Scientist: The target is an Lrp/AsnC family transcriptional regulator from Gammaproteobacteria.

Its sequence is: MDKVNIRIVRELSKNARIPFSQLAKKVHLSPPAVAERVRKLEEQGVITAYKPIINLEKLGVPIRALVECEVHKAMERKLKAKLIDMDEVIKIYNVTGITTFIVEVGVATLTELNDFIESIIDYCDTNTKLIMTIPIDDAIPQRLEKMLSKLKCE

The starting minibinder is: MRLDYSDGSILSAEPAGGRIYFRAALERIRLVLDVDDDASPALIRRFRDMVVEYHVLMRAAARRRAQ

Modelled complex:
Amino acid sequence: MDKVNIRIVRELSKNARIPFSQLAKKVHLSPPAVAERVRKLEEQGVITAYKPIINLEKLGVPIRALVECEVHKAMERKLKAKLIDMDEVIKIYNVTGITTFIVEVGVATLTELNDFIESIIDYCDTNTKLIMTIPIDDAIPQRLEKMLSKLKCE
Amino acid sequence: MRLDYSDGSILSAEPAGGRIYFRAALERIRLVLDVDDDASPALIRRFRDMVVEYHVLMRAAARRRAQ
Repeated sequence: MDKVNIRIVRELSKNARIPFSQLAKKVHLSPPAVAERVRKLEEQGVITAYKPIINLEKLGVPIRALVECEVHKAMERKLKAKLIDMDEVIKIYNVTGITTFIVEVGVATLTELNDFIESIIDYCDTNTKLIMTIPIDDAIPQRLEKMLSKLKCE
Repeated sequence: MRLDYSDGSILSAEPAGGRIYFRAALERIRLVLDVDDDASPALIRRFRDMVVEYHVLMRAAARRRAQ
């Protein structure tokens, strides 16, 4: 991963719909050279997908929650398989410690939240926290900004 | 304040460390909403009302499981 590729990734993380002609200007390459670098980043799995960020509240999903699941003995694989198929689930973290999974869910009502929790009660003890805001929701950590700020021609 | 119900459920609003913790719990289920104790009265009431509503829902679900 060279510094030009890091800059390309940074720009795409800000605007995945940026035209390659504009991206090329920002990274001081020709548009064909940028296109080839992006293709390689995709081929190598550095760029895994292009997905819009969705305002779920405007789609009728205003309640977001983190459900900490303390999984009962020998039920981890069963609960994981169930969670992957549930429509409410936005993200699953498999973590160390007593809490095996932290599950982010989105629902329209508290009734739906309760129904979700009740559907997994046989697998785990739960502790649920509602998400108030997400002050930072960047895909790329600030360490890349620091790397780019130190990019100087020698 | 903490309220213990005959079905084993708990509904509470407890100040701690400059925050108010609204809790609903029954059996293997726990929900916690917390807010700064100097938050707007409207936000505090909203969280209290949400935890009360959830407590009602969890108790109703527990009765359905028992049937």

Colleague: Every structure and outcome here is a computational prediction, and none comes from an assay.

Scientist: How do you classify the binder mutation L33A: affinity-enhancing, affinity-reducing or neutral?

Colleague: Affinity-enhancing, by prediction, so this candidate becomes the working design. On the binder's fourth strand, alanine still touches target L130, as leucine does. Binder L31 now reaches L130 too, while binder V32 rests against target K129 and forms a backbone hydrogen bond with L130. The smaller side chain may let the strand settle closer.

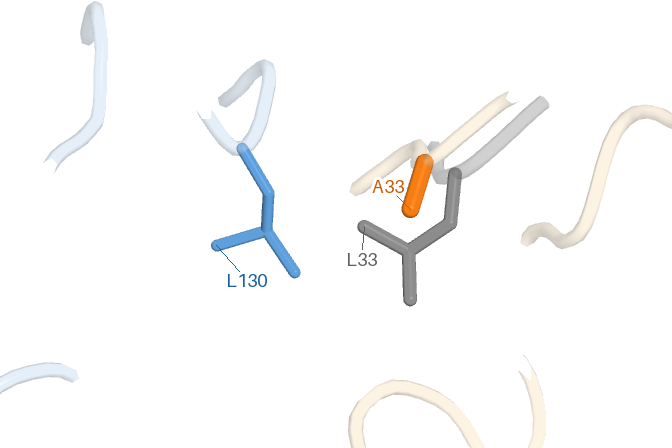
L33A beside target L130, with the old side chain gray, the new one orange and the target's residues blue. Throughout, dashed lines are the polar contacts of just the one model drawn; only those that persist from model to model count as bonds in the text.

Scientist: Does L31N disrupt association with the target?

Colleague: Yes, predicted association is badly disrupted. Leucine, on that same strand, lies against target T128 and L130, whereas the asparagine candidate has no reliable placement. A polar amide probably substitutes poorly for that nonpolar packing.

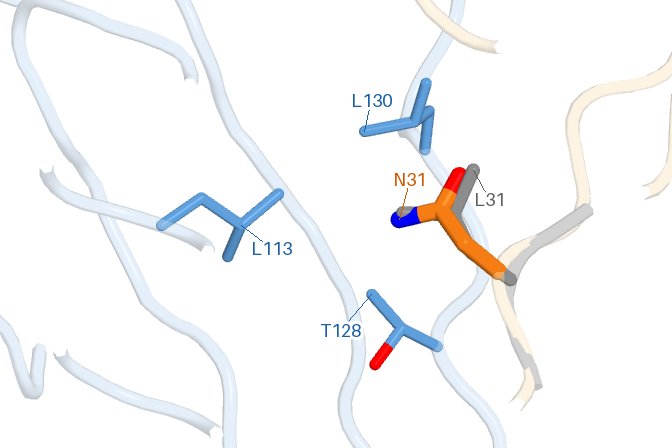
L31N with target L113, T128 and L130.

Scientist: Would you keep L57F or drop it?

Colleague: Drop it; predicted binding suffers. L57, on the binder's first helix, meets target L110 and N114. Phenylalanine retains both and adds target T111, so no lost contact explains the decline. Perhaps the ring fits less comfortably than leucine.

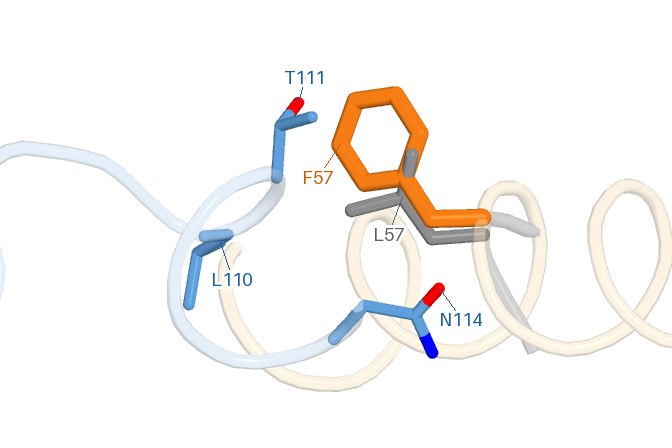
L57F with target L110, T111 and N114.

Scientist: Tell me if R30Y compromises binding.

Colleague: No, modelled binding is intact, but about level, so the working design keeps arginine. Either residue on this strand touches target N127 and makes backbone hydrogen bonds with target T126 and T128. Those bonds need no particular side chain, which may explain the tolerance. Nearby, binder R28 trades its contacts with target H72 and I121 for a salt bridge to target D125.

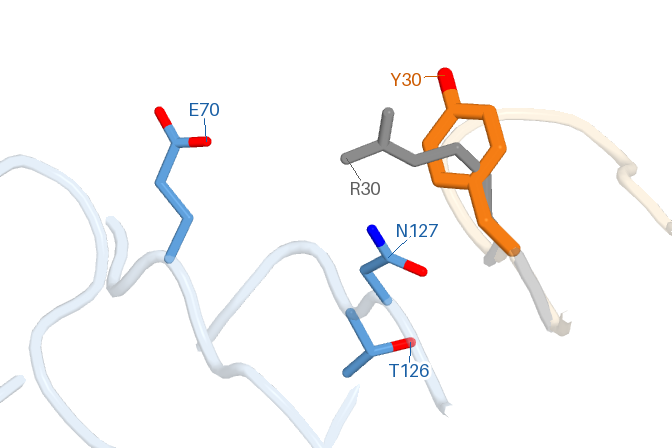
R30Y with target E70, T126 and N127.

Scientist: Consider L31Y. Does it raise, lower or preserve binding?

Colleague: It lowers predicted binding. Leucine's fit against target T128 and L130 gives way to an uncertain arrangement of the complex. Tyrosine has plenty of nonpolar surface, but its bulk or its hydroxyl may be hard to accommodate at this strand position.

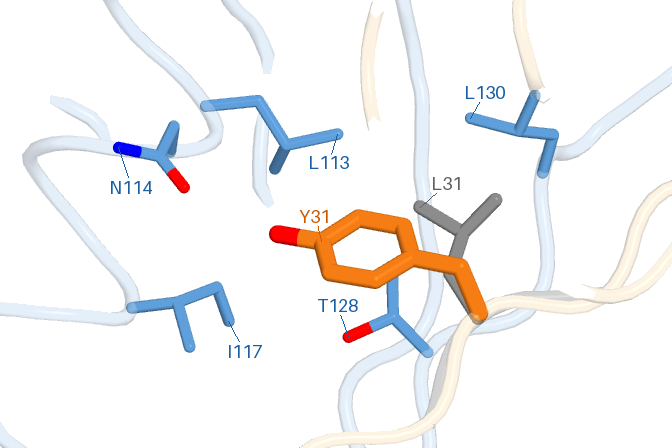
L31Y with target L113, N114, I117, T128 and L130.

Scientist: Compared with the working design, does D36A improve binding?

Colleague: No, computed binding is on a par, and the mutation is not carried forward. Neither residue, farther along the fourth strand, makes lasting contact with the target. Binder R28 gains a salt bridge to target D125 and loses its hold on target I121, with no evident net effect.

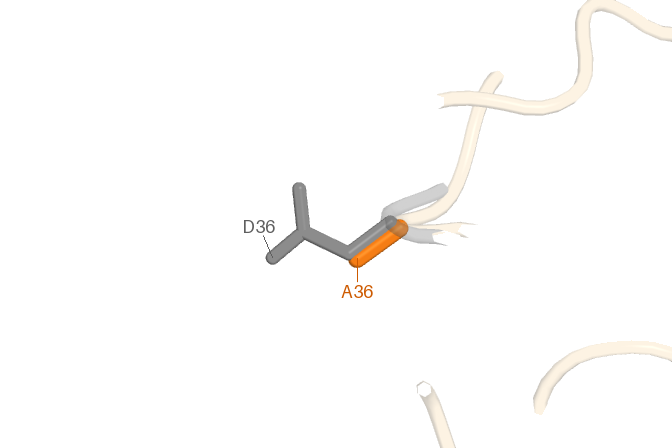
D36A, with no target residue close enough to be drawn.

Scientist: Is L57Q affinity-enhancing, affinity-reducing or neutral?

Colleague: Strongly affinity-reducing in the predictions. With glutamine replacing the helix leucine that touches target L110 and N114, no dependable binding arrangement emerges. The amide is probably a poor partner for the nonpolar L110.

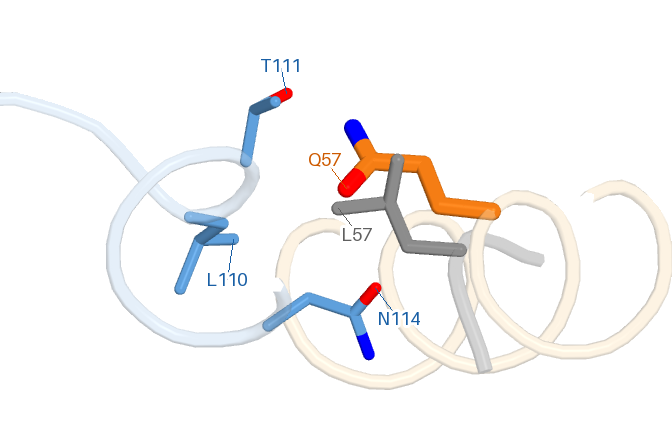
L57Q laid onto the earlier design's pose, with target L110, T111 and N114.

Scientist: Does V35N disrupt association?

Colleague: Yes, it is predicted to disrupt it severely. Valine on the fourth strand sits against target M132, and the asparagine candidate cannot be placed with confidence. Methionine's greasy side chain likely favors a nonpolar neighbor.

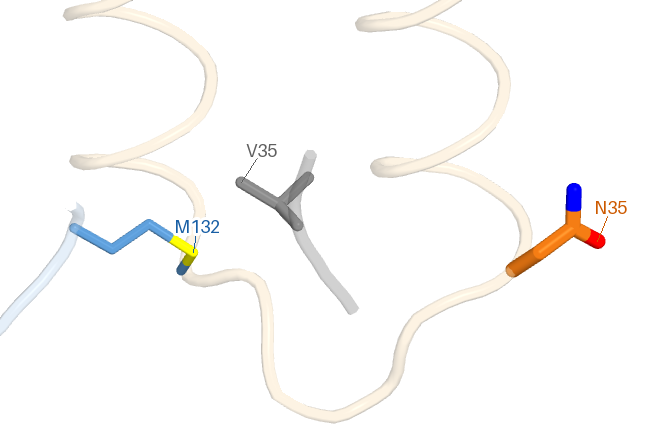
V35N laid onto the earlier design's pose, with target M132.

Scientist: Keep or drop L57S?

Colleague: Drop it; binding is expected to suffer. Serine gives up leucine's packing with target L110 and N114. Instead it touches and hydrogen-bonds to target T111, and has a backbone hydrogen bond to N114. Elsewhere, binder Y54 gains target L110, binder M50 loses target I63, and binder R28 exchanges its hydrogen bond to target I121 for polar links to target D125 and T126. The new bonds apparently cannot make up for leucine's fit.

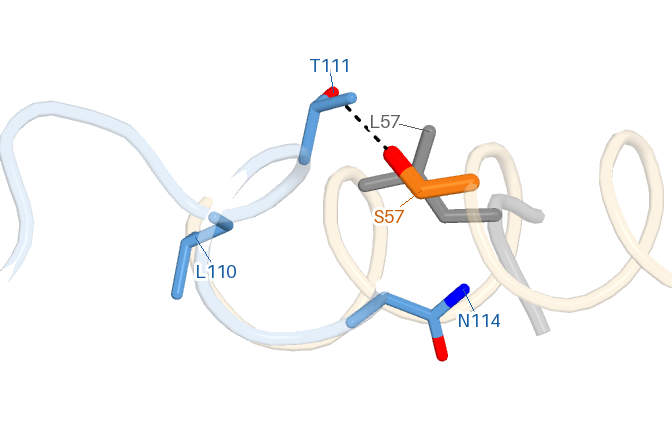
L57S with target L110, T111 and N114.

Scientist: Does L57Y compromise binding?

Colleague: Yes, predicted binding is compromised. Like phenylalanine, tyrosine keeps target L110 and N114 and adds T111. With both aromatic and both smaller polar replacements falling short, I infer that this helix position prefers leucine's shape as well as its nonpolar character.

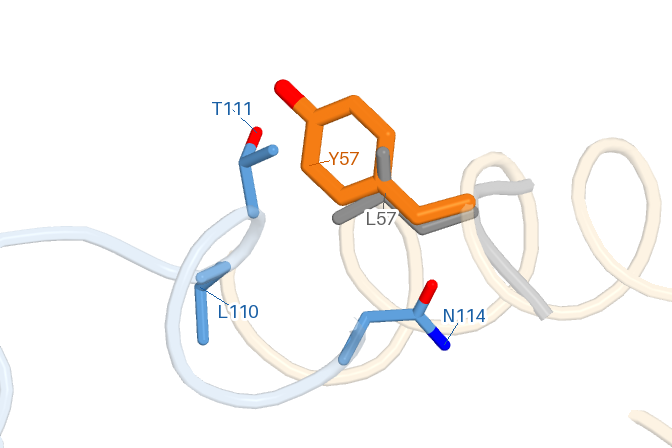
L57Y with target L110, T111 and N114.

Scientist: Take V35S. Does it raise, lower or preserve binding?

Colleague: It lowers modelled binding sharply. The strand loses the valine that meets target M132, and the resulting complex is too uncertain to read contacts from. Serine is small, so crowding seems unlikely. As with asparagine, lost hydrophobic contact is the more plausible cause.

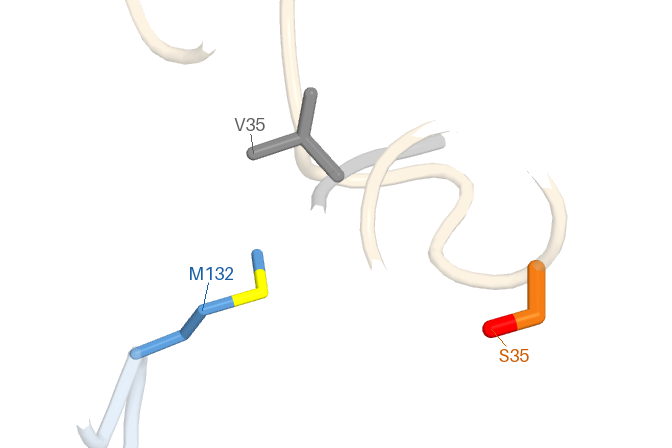
V35S laid onto the earlier design's pose, with target M132.

Scientist: Does R28L improve binding over the working design?

Colleague: No, predicted binding declines steeply. This loop arginine lies against target H72, I121 and D125, hydrogen-bonds to the backbone of I121, and pairs its own backbone with that of target T126. With leucine, no trustworthy placement emerges. Arginine's reach and polar tip probably matter here, and its charge may suit the acidic surroundings.

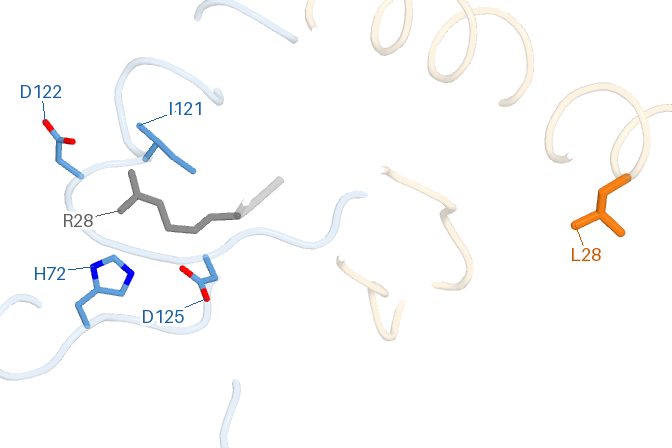
R28L laid onto the earlier design's pose, with target H72, I121, D122 and D125.

Scientist: How would you classify V32E for affinity?

Colleague: As affinity-enhancing in the predictions, and it joins L33A in the working design. Like valine, glutamate on this strand makes backbone hydrogen bonds with target T128 and L130 and touches target K129. The unchanged contacts don't explain the gain. Attraction to the positive lysine is plausible, though no salt bridge appears.

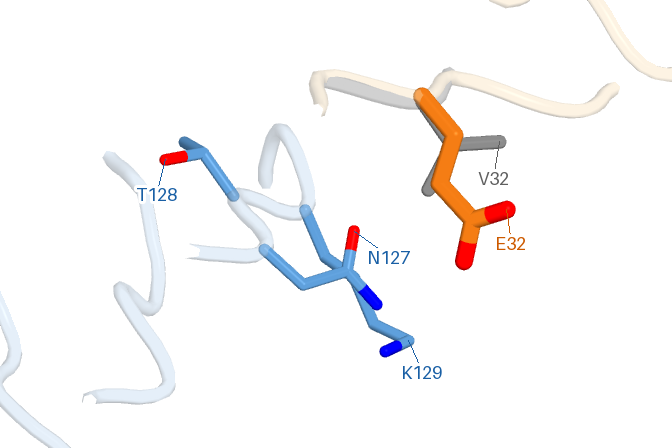
V32E with target N127, T128 and K129.

Scientist: With E32 in the binder, does L31N disrupt association?

Colleague: Yes, computed association is again severely disrupted. Without leucine against target T128 and L130, the binder has no convincing placement. The neighboring glutamate does not seem to relieve the need for nonpolar packing.

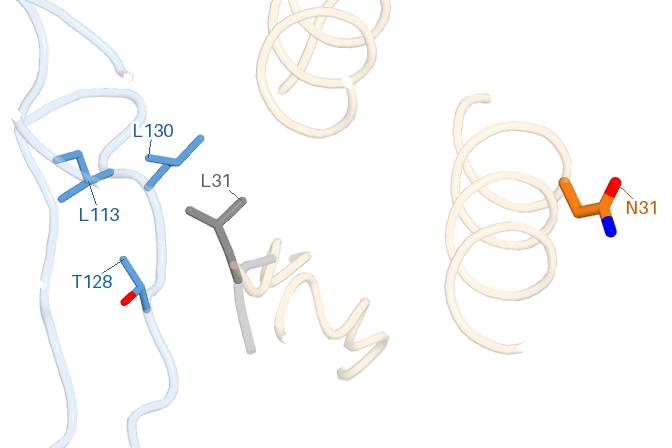
L31N laid onto the earlier design's pose, with target L113, T128 and L130.

Scientist: Would you keep A61K or drop it?

Colleague: Drop it; modelled binding suffers. Lysine on the first helix retains alanine's contact with target E118 and adds a salt bridge to target D115, but binder R65 loses contact with target I121. The bridge may be worth too little to offset that loss and the cost of restraining a flexible side chain.

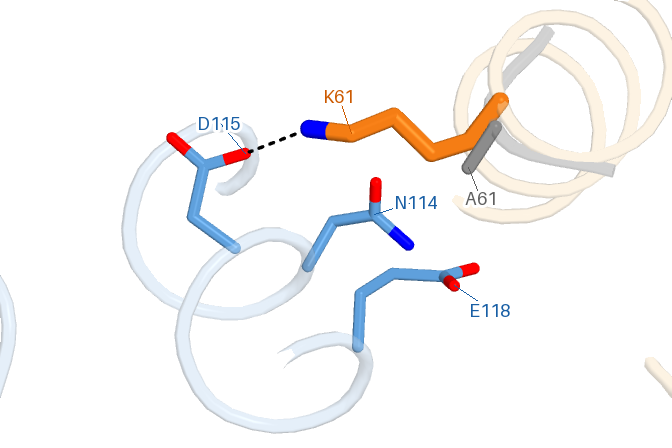
A61K with target N114, D115 and E118.

Scientist: Tell me whether L31D compromises binding.

Colleague: Yes, predicted binding is heavily compromised. With aspartate replacing the strand leucine against target T128 and L130, the binder's position is uncertain. Burying a charge there would likely be costly, consistent with asparagine and tyrosine also faring poorly.

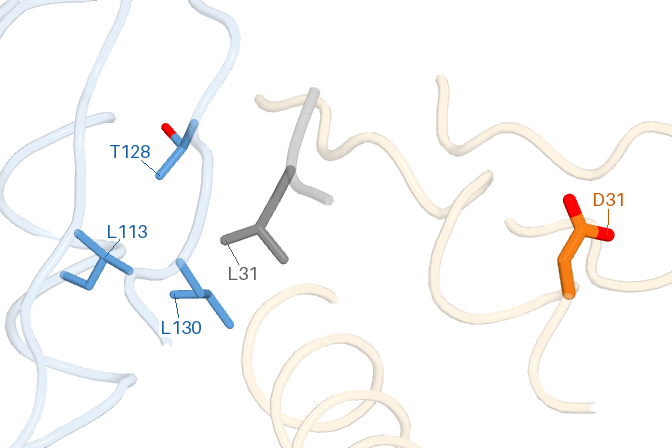
L31D laid onto the earlier design's pose, with target L113, T128 and L130.

Scientist: Consider F47A. Does it raise, lower or preserve binding?

Colleague: It raises predicted binding greatly, and the working design takes it on. Phenylalanine on the first helix touches target L130 and M132, while alanine keeps only M132. However, binder A33 and L43 now reach M132 as well, and binder Y54 gains a hydrogen bond to target N114, though binder R65 loses target I121. Removing the ring may let several smaller side chains close around the methionine.

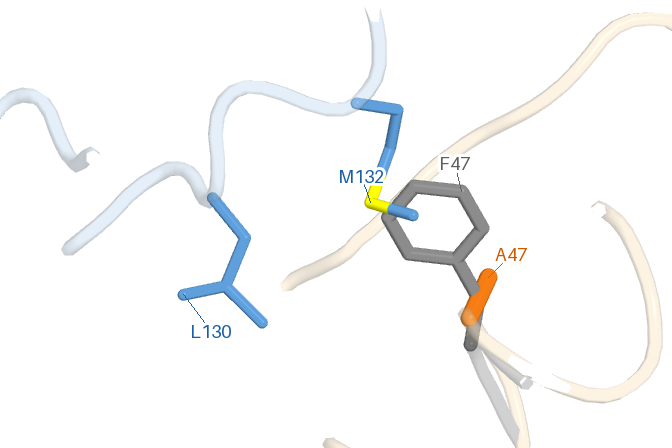
F47A with target L130 and M132.

Scientist: Against that working design, does M58T improve binding?

Colleague: No, computed binding declines. Both methionine and threonine only graze target N114, but binder Y54 loses its hydrogen bond to that residue. The effect may be indirect: threonine branches close to the backbone and suits helices less well, which could shift Y54 one turn away.

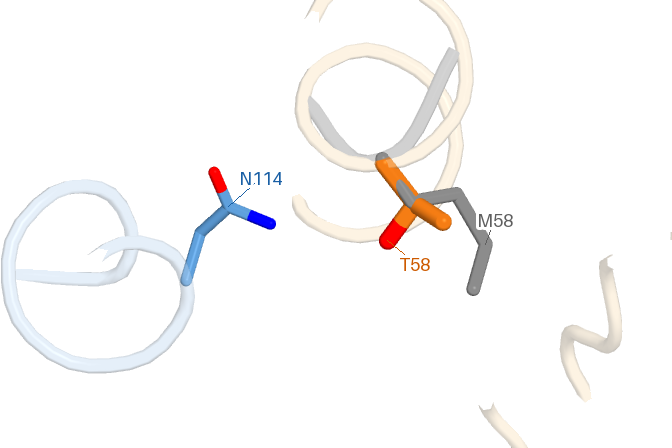
M58T with target N114.

Scientist: Which candidate is best overall?

Colleague: L33A+V32E+F47A, which is predicted to bind far better than the starting design and has a confidently modelled interface.

Its sequence is: MRLDYSDGSILSAEPAGGRIYFRAALERIRLEADVDDDASPALIRRARDMVVEYHVLMRAAARRRAQ

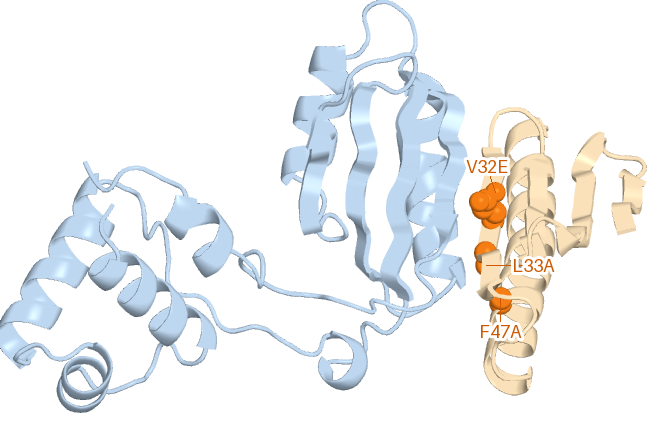
The whole final complex, with the target pale blue, the binder pale orange and the side chains that differ from the start as orange spheres.

Scientist: What does this target want from a binder?

Colleague: The predictions favor a strand that pairs its backbone with target T126, T128 and L130, preceded by the binder's loop arginine R28 against target I121 and D125. Along that binder strand, they favor leucine at 31, glutamate at 32 beside target K129, a small alanine at 33, and valine at 35 against target M132. Binder position 30 tolerates tyrosine, and 36 tolerates alanine.

On the binder's helix, they favor alanine at 47 beside target M132, leucine at 57 against target L110 and N114, methionine at 58 and alanine at 61. Binder I29, L43, M50, E53, Y54 and R65 also contribute contacts, though no candidate varies them.

They argue against polar or charged replacements at binder positions 31 and 35, aromatic or polar ones at 57, and the bulkier original residues at 33 and 47, as well as R28L, M58T and A61K. An added hydrogen bond or salt bridge does not ensure better predicted binding. This surface seems to favor close backbone pairing, supported by nonpolar side chains sized to fit.